# A nanobody against an antibiotic biosynthesis monooxygenase

The target was an antibiotic biosynthesis monooxygenase from Hyphomicrobiales, possibly one domain of it.

Target sequence: MPKFANVVTIEVAPGRRDQVVALLAAHKARLKSEPGTLQFEVLLPKDDDTKVLSFEMYRDAAAFEVHLNGASLAQLREETAGMVMKLHGVHCAVVD

Starting nanobody: EVQLVESGGGLVQAGGFLRLSCELRGSTLNLFSMAWFRQAPGKEREFVAGMSWVPEYAEFVKGRFTISRDNAKSTVYLQMSSLKPEDTAIYFCARLRGYGFDAERGEPLYWGRGTQVTVSS

Backbone model:
């Protein structure tokens, strides 16, 4: 089963990056209960304080759908209300 | 099988309003990455509004349309107001693969059959 990666760019509202990062860290901790979510990393661009990125690795596309339907992601969406200006992800195949 | 069923289209006078509905049937998929597109005769299908993390709208919408969802009813809505003859098109509901509405990166997994909206002057 080919692994599935997702690289997400989050544009944060002014003054909200630290709060969004804290909520993402809590989300990452909750993902221990999603075994198909293999890796979740929160990244800060060195030269752009308006953004936070995540690098996400899933066992396969089906595991990604489980994550999308998961309680932790739903909670994160609620917690970040008003803090996110834009969000998009780039879906990637993993080259073995 | 997964189906997206649009409804709520019709004939309306300029300045009027319509609410389009899109029900997701036959699937355990959620409404997380849903979008509306439209296609006028002889034109390419174009993005109108989408909803994953935040609502996003095409520039031509200019605050006239609102996308929303009701997860209990497995339904996404497009509330259309201040309609113009230029809004005349077939409106399609789509479920996108991921988080984004970027057409180059968020390919639709499923399309509805569309619902006709006609705005008369």
């Amino acid at each position: 089963m080919p692994k599935f990666a997702n690289v997400v760019t989050i544009e944060v509202a002014p003054g909200r990056r630290d709060q969004v990062v804290a909520l993402l860290a809590a989300h990452k901790a909750r993902l221990k209960s999603e075994p198909g979510t293999l890796q979740f990393e929160v990244l800060l661009p060195k030269d752009d304080d308006t953004k936070v990125l995540s690098f996400e690795m899933y066992r396969d596309a089906a595991a990604f759908e489980v994550h999308l339907n998961g309680a932790s992601l739903a909670q994160l969406r609620e917690e970040t209300a008003g803090m996110v200006m834009k969000l998009h992800g780039v879906h990637c195949a993993v080259v073995d | 099988e997964v189906q997206l069923v649009e409804s709520g289209g019709g004939l309306v006078q300029a300045g009027g309003f319509l609410r389009l509905s899109c029900e997701l049937r036959g699937s355990t998929l959620n409404l997380f990455s849903m979008a509306w597109f439209r296609q006028a005769p002889g034109k390419e299908r174009e993005f109108v509004a989408g909803m994953s993390w935040v609502p996003e709208y095409a520039e031509f919408v200019k605050g006239r349309f609102t996308i929303s969802r009701d997860n209990a009813k497995s339904t996404v809505y497009l509330q259309m107001s201040s309609l113009k003859p230029e809004d005349t098109a077939i409106y399609f509901c789509a479920r996108l693969r991921g988080y984004g509405f970027d057409a180059e990166r968020g390919e639709p997994l499923y399309w509805g059959r569309g619902t006709q909206v006609t705005v008369s002057s």

All structures and changes in binding were computed, not measured. Numbering is sequential along each chain, with no antibody scheme.

The starting design lay across target helices and the neighboring strands. In CDR1, Asn30 hydrogen-bonded to the target's Leu68 and Asn69, while Phe32 rested on Leu68, Leu73 and Arg77. CDR2's Trp53 covered target Leu73, Leu76, Arg77, Val84 and Leu87. In CDR3, Arg95 formed a salt bridge with target Glu65, and Tyr99 reached among Val8, Leu68, Leu73 and Leu87 to hydrogen-bond with target Glu56.

Each variant was built on, and compared with, the best design so far, called the reference. Substitutions are always in the nanobody.

## 1. Arg97Trp

What Arg97Trp did to predicted binding was strengthen it. In CDR3, arginine had packed only against target His91; tryptophan added Ala61, Phe64 and Glu65. A broad ring probably suited this largely nonpolar helix face better than a flexible, charged chain. This became the reference.

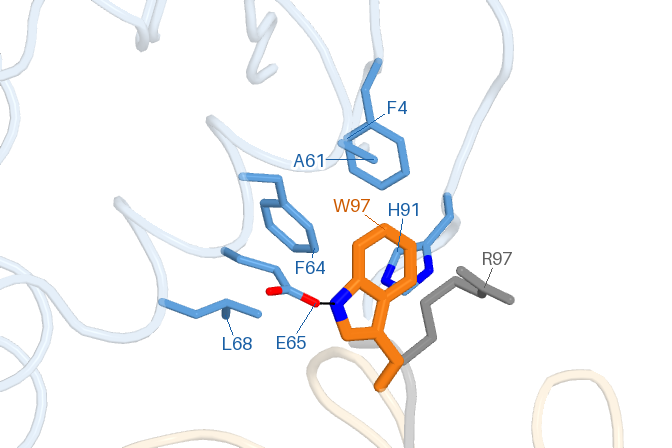
Arg97Trp near target Ala61, Phe64, Glu65 and His91, with the old side chain gray, the new one orange and target residues blue. Here and below, any dashes link polar atoms that lie close in one sampled model; the discussion ignores those that don't recur across predictions.

## 2. Tyr99His

Versus the reference, Tyr99His was predicted to bind worse. Histidine left the target's Val8, Leu68, Leu73 and Leu87 for Phe64 and His91. The smaller, more polar ring apparently could not fill tyrosine's hydrophobic pocket.

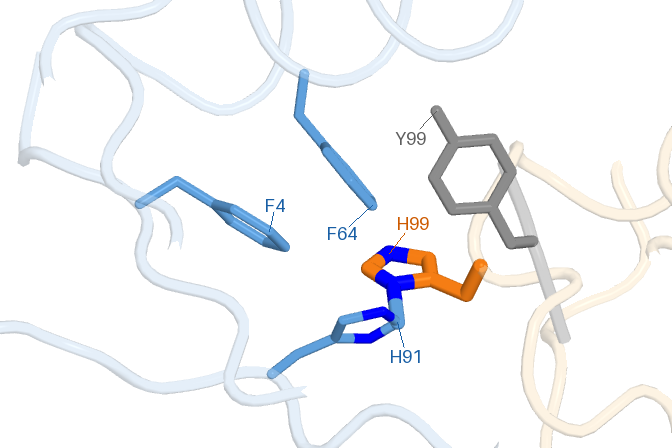
Tyr99His near target Phe4, Phe64 and His91, with the old binder laid onto the new pose.

## 3. Gly98Ile

Gly98Ile diminished predicted binding. Glycine had just grazed target Phe64, Leu68 and His91. Isoleucine packed on His91, but the nanobody's Trp97 lost target Glu65 and its Val54 lost Val84, suggesting that the added bulk shifted the fit.

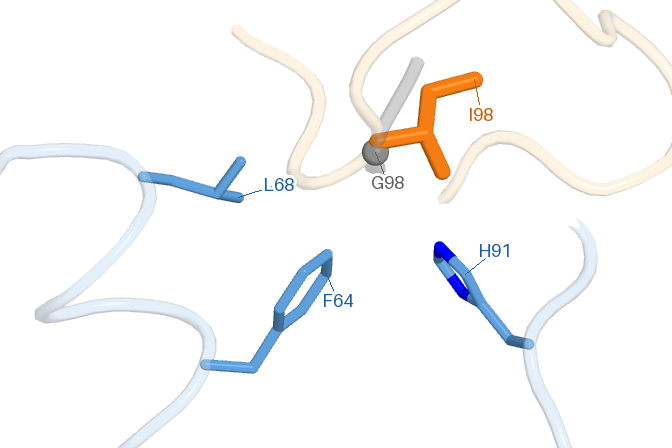
Gly98Ile near target Phe64, Leu68 and His91.

## 4. Gly98Glu

For Gly98Glu, computed affinity went down. No reliable pose emerged, so contacts cannot explain the loss, though this part of CDR3 may need glycine's small size or backbone freedom.

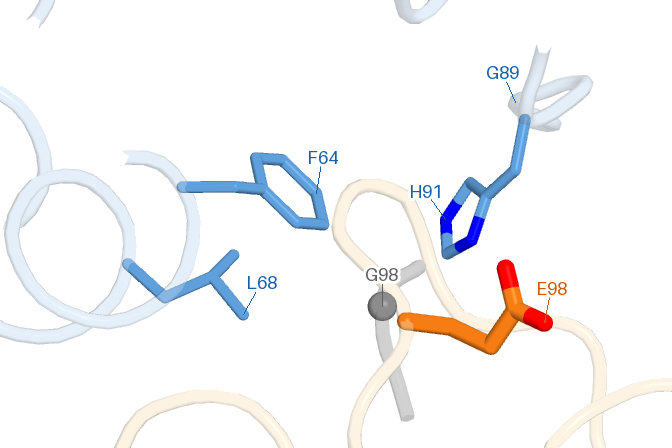
Gly98Glu near target Phe64, Leu68, Gly89 and His91.

## 5. Leu31Gln + Gly98Asp

The predicted effect of Leu31Gln + Gly98Asp was to weaken binding greatly. CDR1's Leu31 had only brushed target Arg77, and the variant could not be placed with confidence. Replacing Gly98 fitted the earlier losses, but glutamine's share could not be separated.

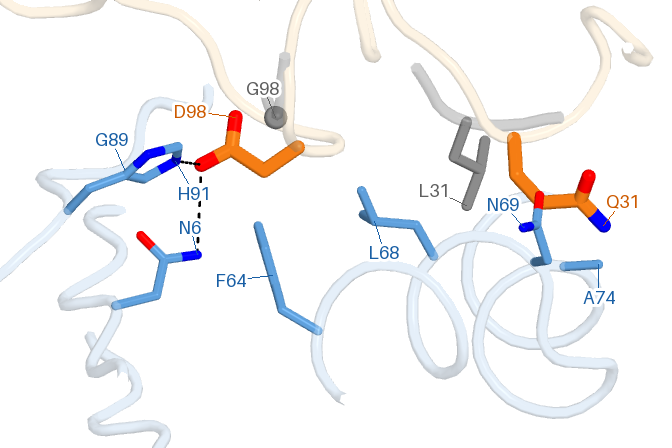
Leu31Gln + Gly98Asp near target Phe64, Leu68, Asn69, Ala74 and His91.

## 6. Asp102Gly

Against the reference, Asp102Gly was expected to bind about equally well. This CDR3 aspartate had scarcely reached target His88, and glycine made no lasting contact, so little seemed to depend on the side chain. The reference kept Asp102.

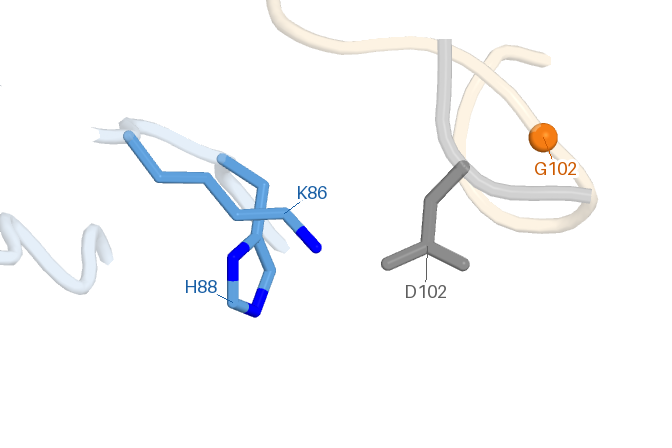
Asp102Gly near target Lys86 and His88.

## 7. Leu31Asn + Asp102Ile

Modelled binding was enhanced by Leu31Asn + Asp102Ile. Where leucine had been nearly idle, Asn31 hydrogen-bonded to the target backbone at Leu68, Gly70 and Ala74, and to Arg77. It also made a backbone-to-backbone bond with Leu68 and packed on Leu68, Leu73 and Ala74. A short amide is well suited to exposed backbone between helices.

Ile102 found no stable partner, so the contacts pointed toward Asn31, although neither substitution was tested alone. Both were carried forward.

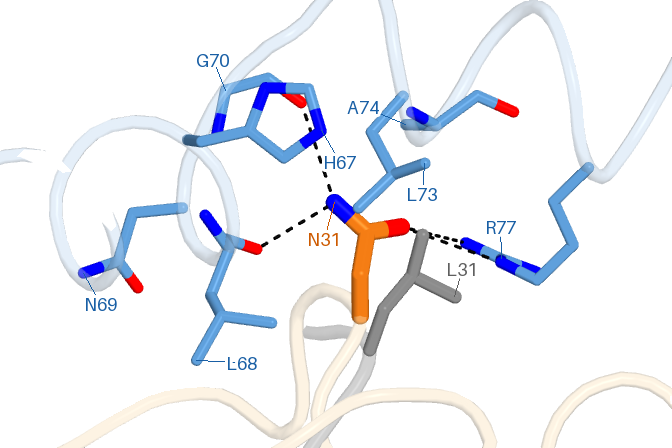
Leu31Asn near target Leu68, Gly70, Leu73, Ala74 and Arg77.

## 8. Trp97Leu + Gly100Asp

With Trp97Leu + Gly100Asp, computed affinity fell sharply. Leucine gave up target Phe4 and Ala61 while gaining Glu65 and Leu68. Gly100 had skimmed target Leu87 and Gly89; aspartate lay against His88 without hydrogen bonding. The nanobody's Asn31 also lost backbone bonds to Leu68 and Ala74. Either substitution could have been responsible.

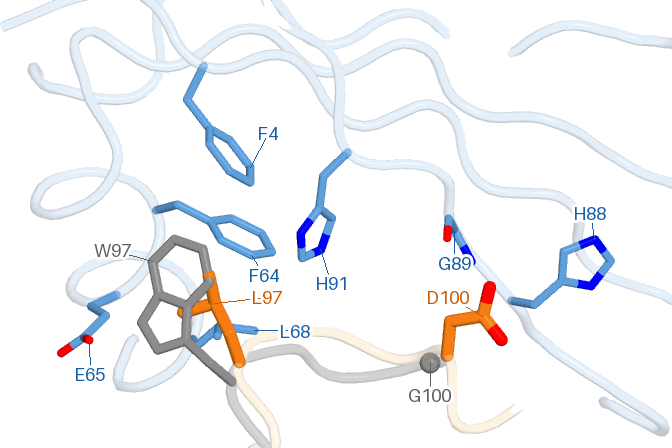
Trp97Leu + Gly100Asp near target Phe4, Phe64, Leu68, His88 and His91.

## 9. Trp97Phe

In the prediction, Trp97Phe strengthened binding. Phenylalanine kept target Phe4, Ala61 and Phe64, and traded His91 for Glu65 and Leu68. The single ring seemed to sit more snugly along the helix while preserving aromatic packing. Phe97 entered the reference.

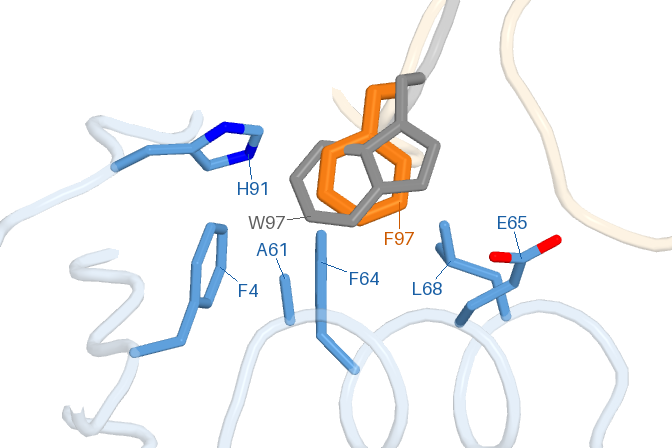
Trp97Phe near target Phe4, Ala61, Phe64, Glu65, Leu68 and His91.

## 10. Glu56Asn

Compared with the reference, Glu56Asn was predicted to bind much the same. The nanobody's own Glu56, in CDR2, lay at the fringe near target Lys86 and Leu87, and asparagine made no persistent contact. Its charge apparently mattered little here, and glutamate stayed.

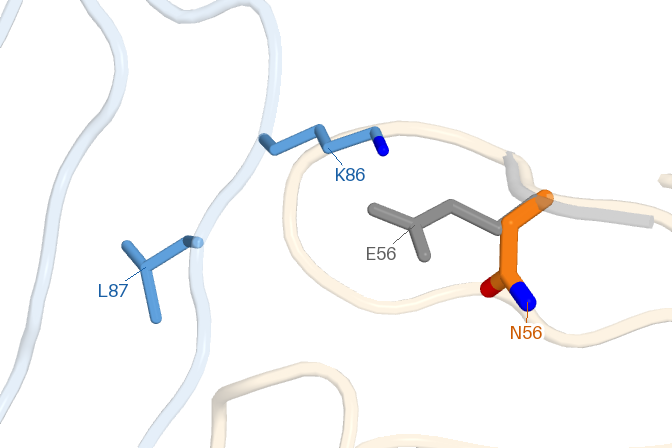
Glu56Asn near target Lys86 and Leu87.

## 11. Tyr99Ser

Predicted binding was greatly diminished by Tyr99Ser. Tyrosine had bonded to target Glu56 while packing on Phe64, Leu68, Leu73 and Leu87. The variant gave no trustworthy pose, but serine was presumably too short for either job, despite its hydroxyl.

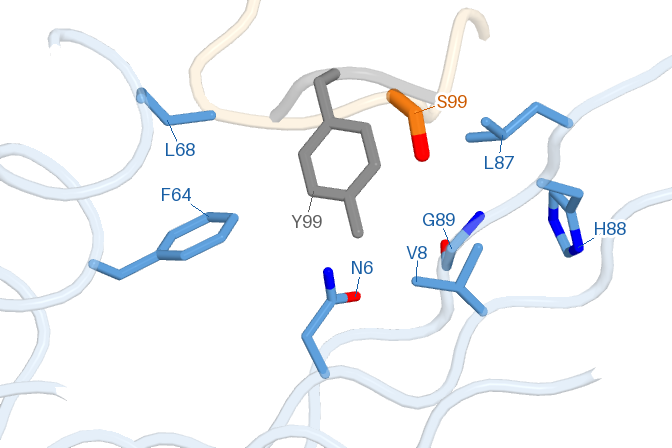
Tyr99Ser near target Val8, Phe64, Leu68 and Leu87, with the variant laid onto the earlier design's pose.

## 12. Phe32Ile

For Phe32Ile, computed affinity dropped steeply. Phenylalanine had covered target Glu65, Leu68 and Asn69, whereas isoleucine hardly reached Asn69. The nanobody's Asn30 and Asn31 lost hydrogen bonds too, suggesting that the ring helped seat all of CDR1.

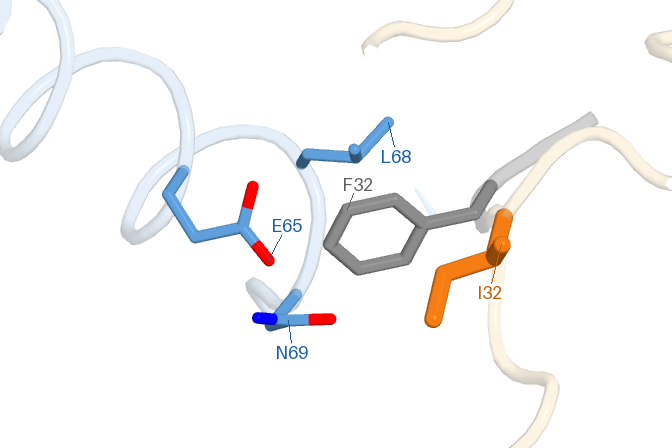
Phe32Ile near target Glu65, Leu68 and Asn69.

## 13. Tyr99Phe

What Tyr99Phe did to modelled binding was weaken it severely. The ring still packed on target Leu68 and Leu87 and picked up Val8, but lost Phe64, Leu73 and the bond to Glu56. Only a hydroxyl had been removed, so that group probably fixed the ring's position while satisfying the target's carboxylate.

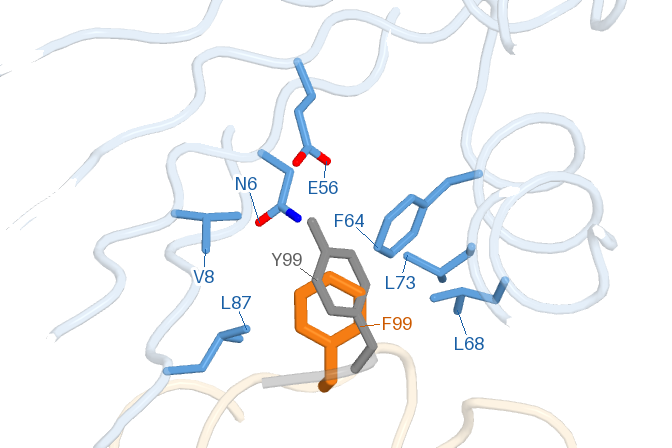
Tyr99Phe near target Val8, Glu56, Phe64, Leu68, Leu73 and Leu87.

## 14. Tyr99Glu

Versus the reference, Tyr99Glu was predicted to bind far worse. Glutamate hydrogen-bonded to target Asn6, but retained only Leu87 from tyrosine's packing and brought its negative charge close to target Glu56. Repulsion likely compounded the loss of the ring.

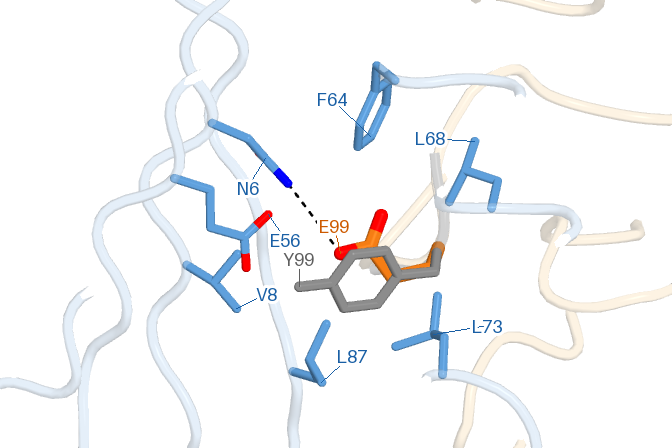
Tyr99Glu near target Asn6, Glu56, Leu68, Leu73 and Leu87.

## 15. Phe97Ile

Expected binding was much reduced by Phe97Ile. Isoleucine packed only on target His91, abandoning Phe4, Ala61, Phe64, Glu65 and Leu68, and the nanobody's Asn31 lost several hydrogen bonds. Hydrophobicity alone seemed insufficient without a flat ring's reach.

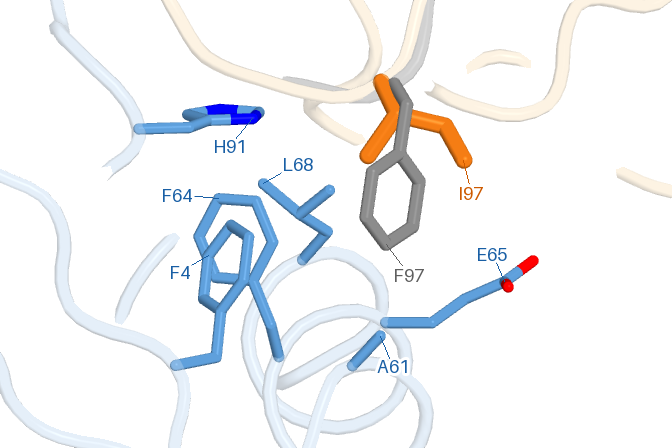
Phe97Ile near target Phe4, Ala61, Phe64, Leu68 and His91.

## 16. Gly98Phe

With Gly98Phe, computed affinity was far lower. Like isoleucine at this position, phenylalanine packed only on target His91. The contacts did not explain so large a loss, though it again suggested a need for glycine.

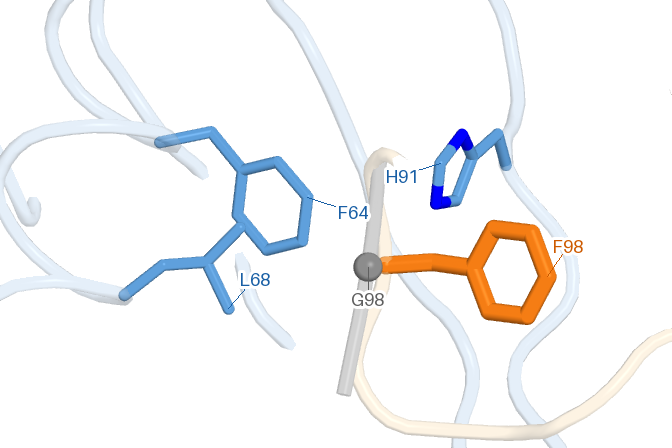
Gly98Phe near target Phe64, Leu68 and His91.

## 17. Tyr99Arg + Ile102Val

Tyr99Arg + Ile102Val weakened predicted binding greatly, and no dependable pose was found. Arginine might in principle pair with target Glu56, but it would put a charge among leucines. Since Ile102 had no regular contact, losing tyrosine was the likelier cause, though the two were not separated.

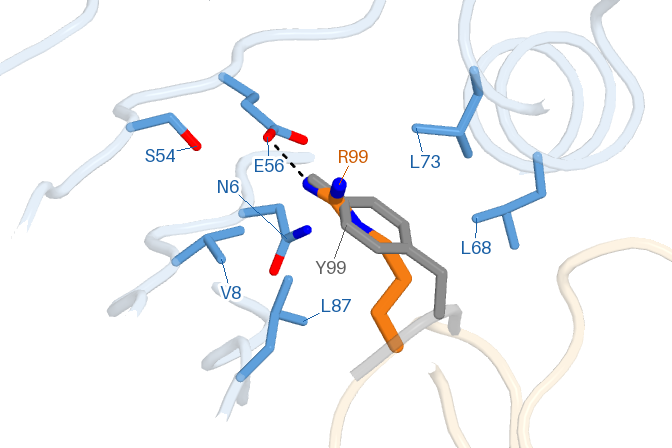
Tyr99Arg near target Glu56, Leu68, Leu73 and Leu87.

## 18. Gly100Glu

Against the reference, Gly100Glu was predicted to bind better. Where glycine had offered almost nothing, glutamate packed along target Leu87, His88 and Gly89 and hydrogen-bonded to Asn6 and His91. The nanobody's Glu56 also gained a bond to target His88. Glutamate's length probably let it lie along the strand and reach polar partners that the shorter aspartate had missed in its paired variant. This became the reference.

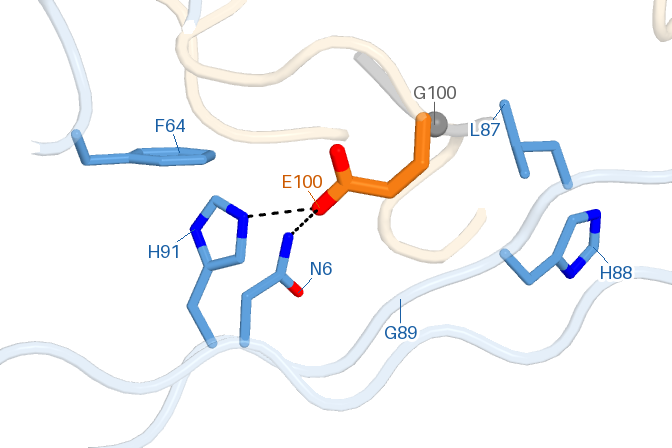
Gly100Glu near target Asn6, Leu87, His88, Gly89 and His91.

## 19. Asn30His + Gly98Glu

Modelled binding was strongly diminished by Asn30His + Gly98Glu. Histidine exchanged the hydrogen bond to target Asn69 for packing on Ala74, while Glu98 only brushed His91. The nanobody's Asn31 lost its backbone-to-backbone bond, and Phe32 left target Leu68 and Asn69. Gly98Glu alone had been unfavorable earlier, so histidine's own cost remained uncertain.

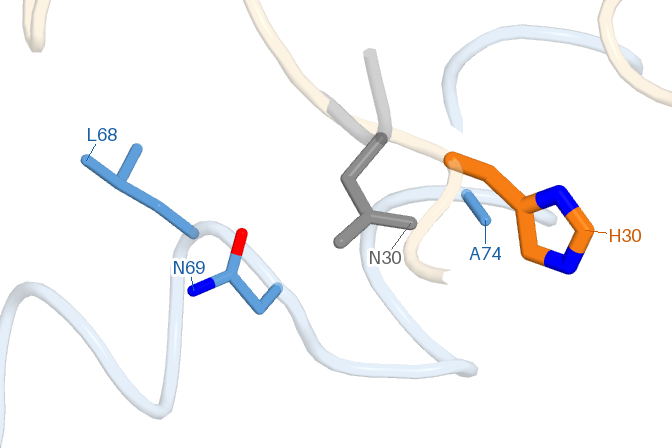
Asn30His near target Leu68, Asn69 and Ala74.

## The final design

The best design was variant 18, carrying Leu31Asn + Arg97Phe + Gly100Glu + Asp102Ile relative to the start. It was predicted to bind far better than the starting nanobody, with a confidently modelled interface.

Final sequence: EVQLVESGGGLVQAGGFLRLSCELRGSTLNNFSMAWFRQAPGKEREFVAGMSWVPEYAEFVKGRFTISRDNAKSTVYLQMSSLKPEDTAIYFCARLFGYEFIAERGEPLYWGRGTQVTVSS

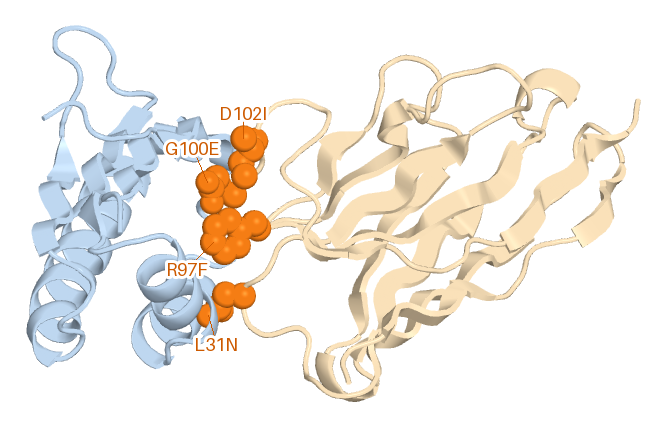
The whole final complex, with the target pale blue, the binder pale orange and side chains that differ from the start shown as orange spheres.

## What this target wants

The predictions favored an aromatic core with well-placed hydrogen bonds. Nanobody position 99 needed tyrosine, its ring among target Phe64, Leu68, Leu73 and Leu87 and its hydroxyl at target Glu56. Position 97 favored an aromatic, phenylalanine over tryptophan, against target Phe4, Ala61 and Phe64. Between them, position 98 did best as glycine, while position 100 favored glutamate reaching target Asn6 and His91.

In CDR1, the favored arrangement had Phe32 on target Leu68 and Asn69, with asparagines at 30 and 31 bonding to Asn69 and the nearby backbone, although those two were only changed in pairs. Nanobody Trp53 covered the hydrophobic patch around target Leu76 and Leu87, and Phe101 paired its backbone with Leu87 and Gly89; neither was varied. Nanobody positions 56 and 102 tolerated the single substitutions tried.

The predictions argued against a side chain at 98, isoleucine in place of the rings at 32 or 97, and every tested replacement of Tyr99, including one that merely removed its hydroxyl and one that set an acid beside the target's Glu56.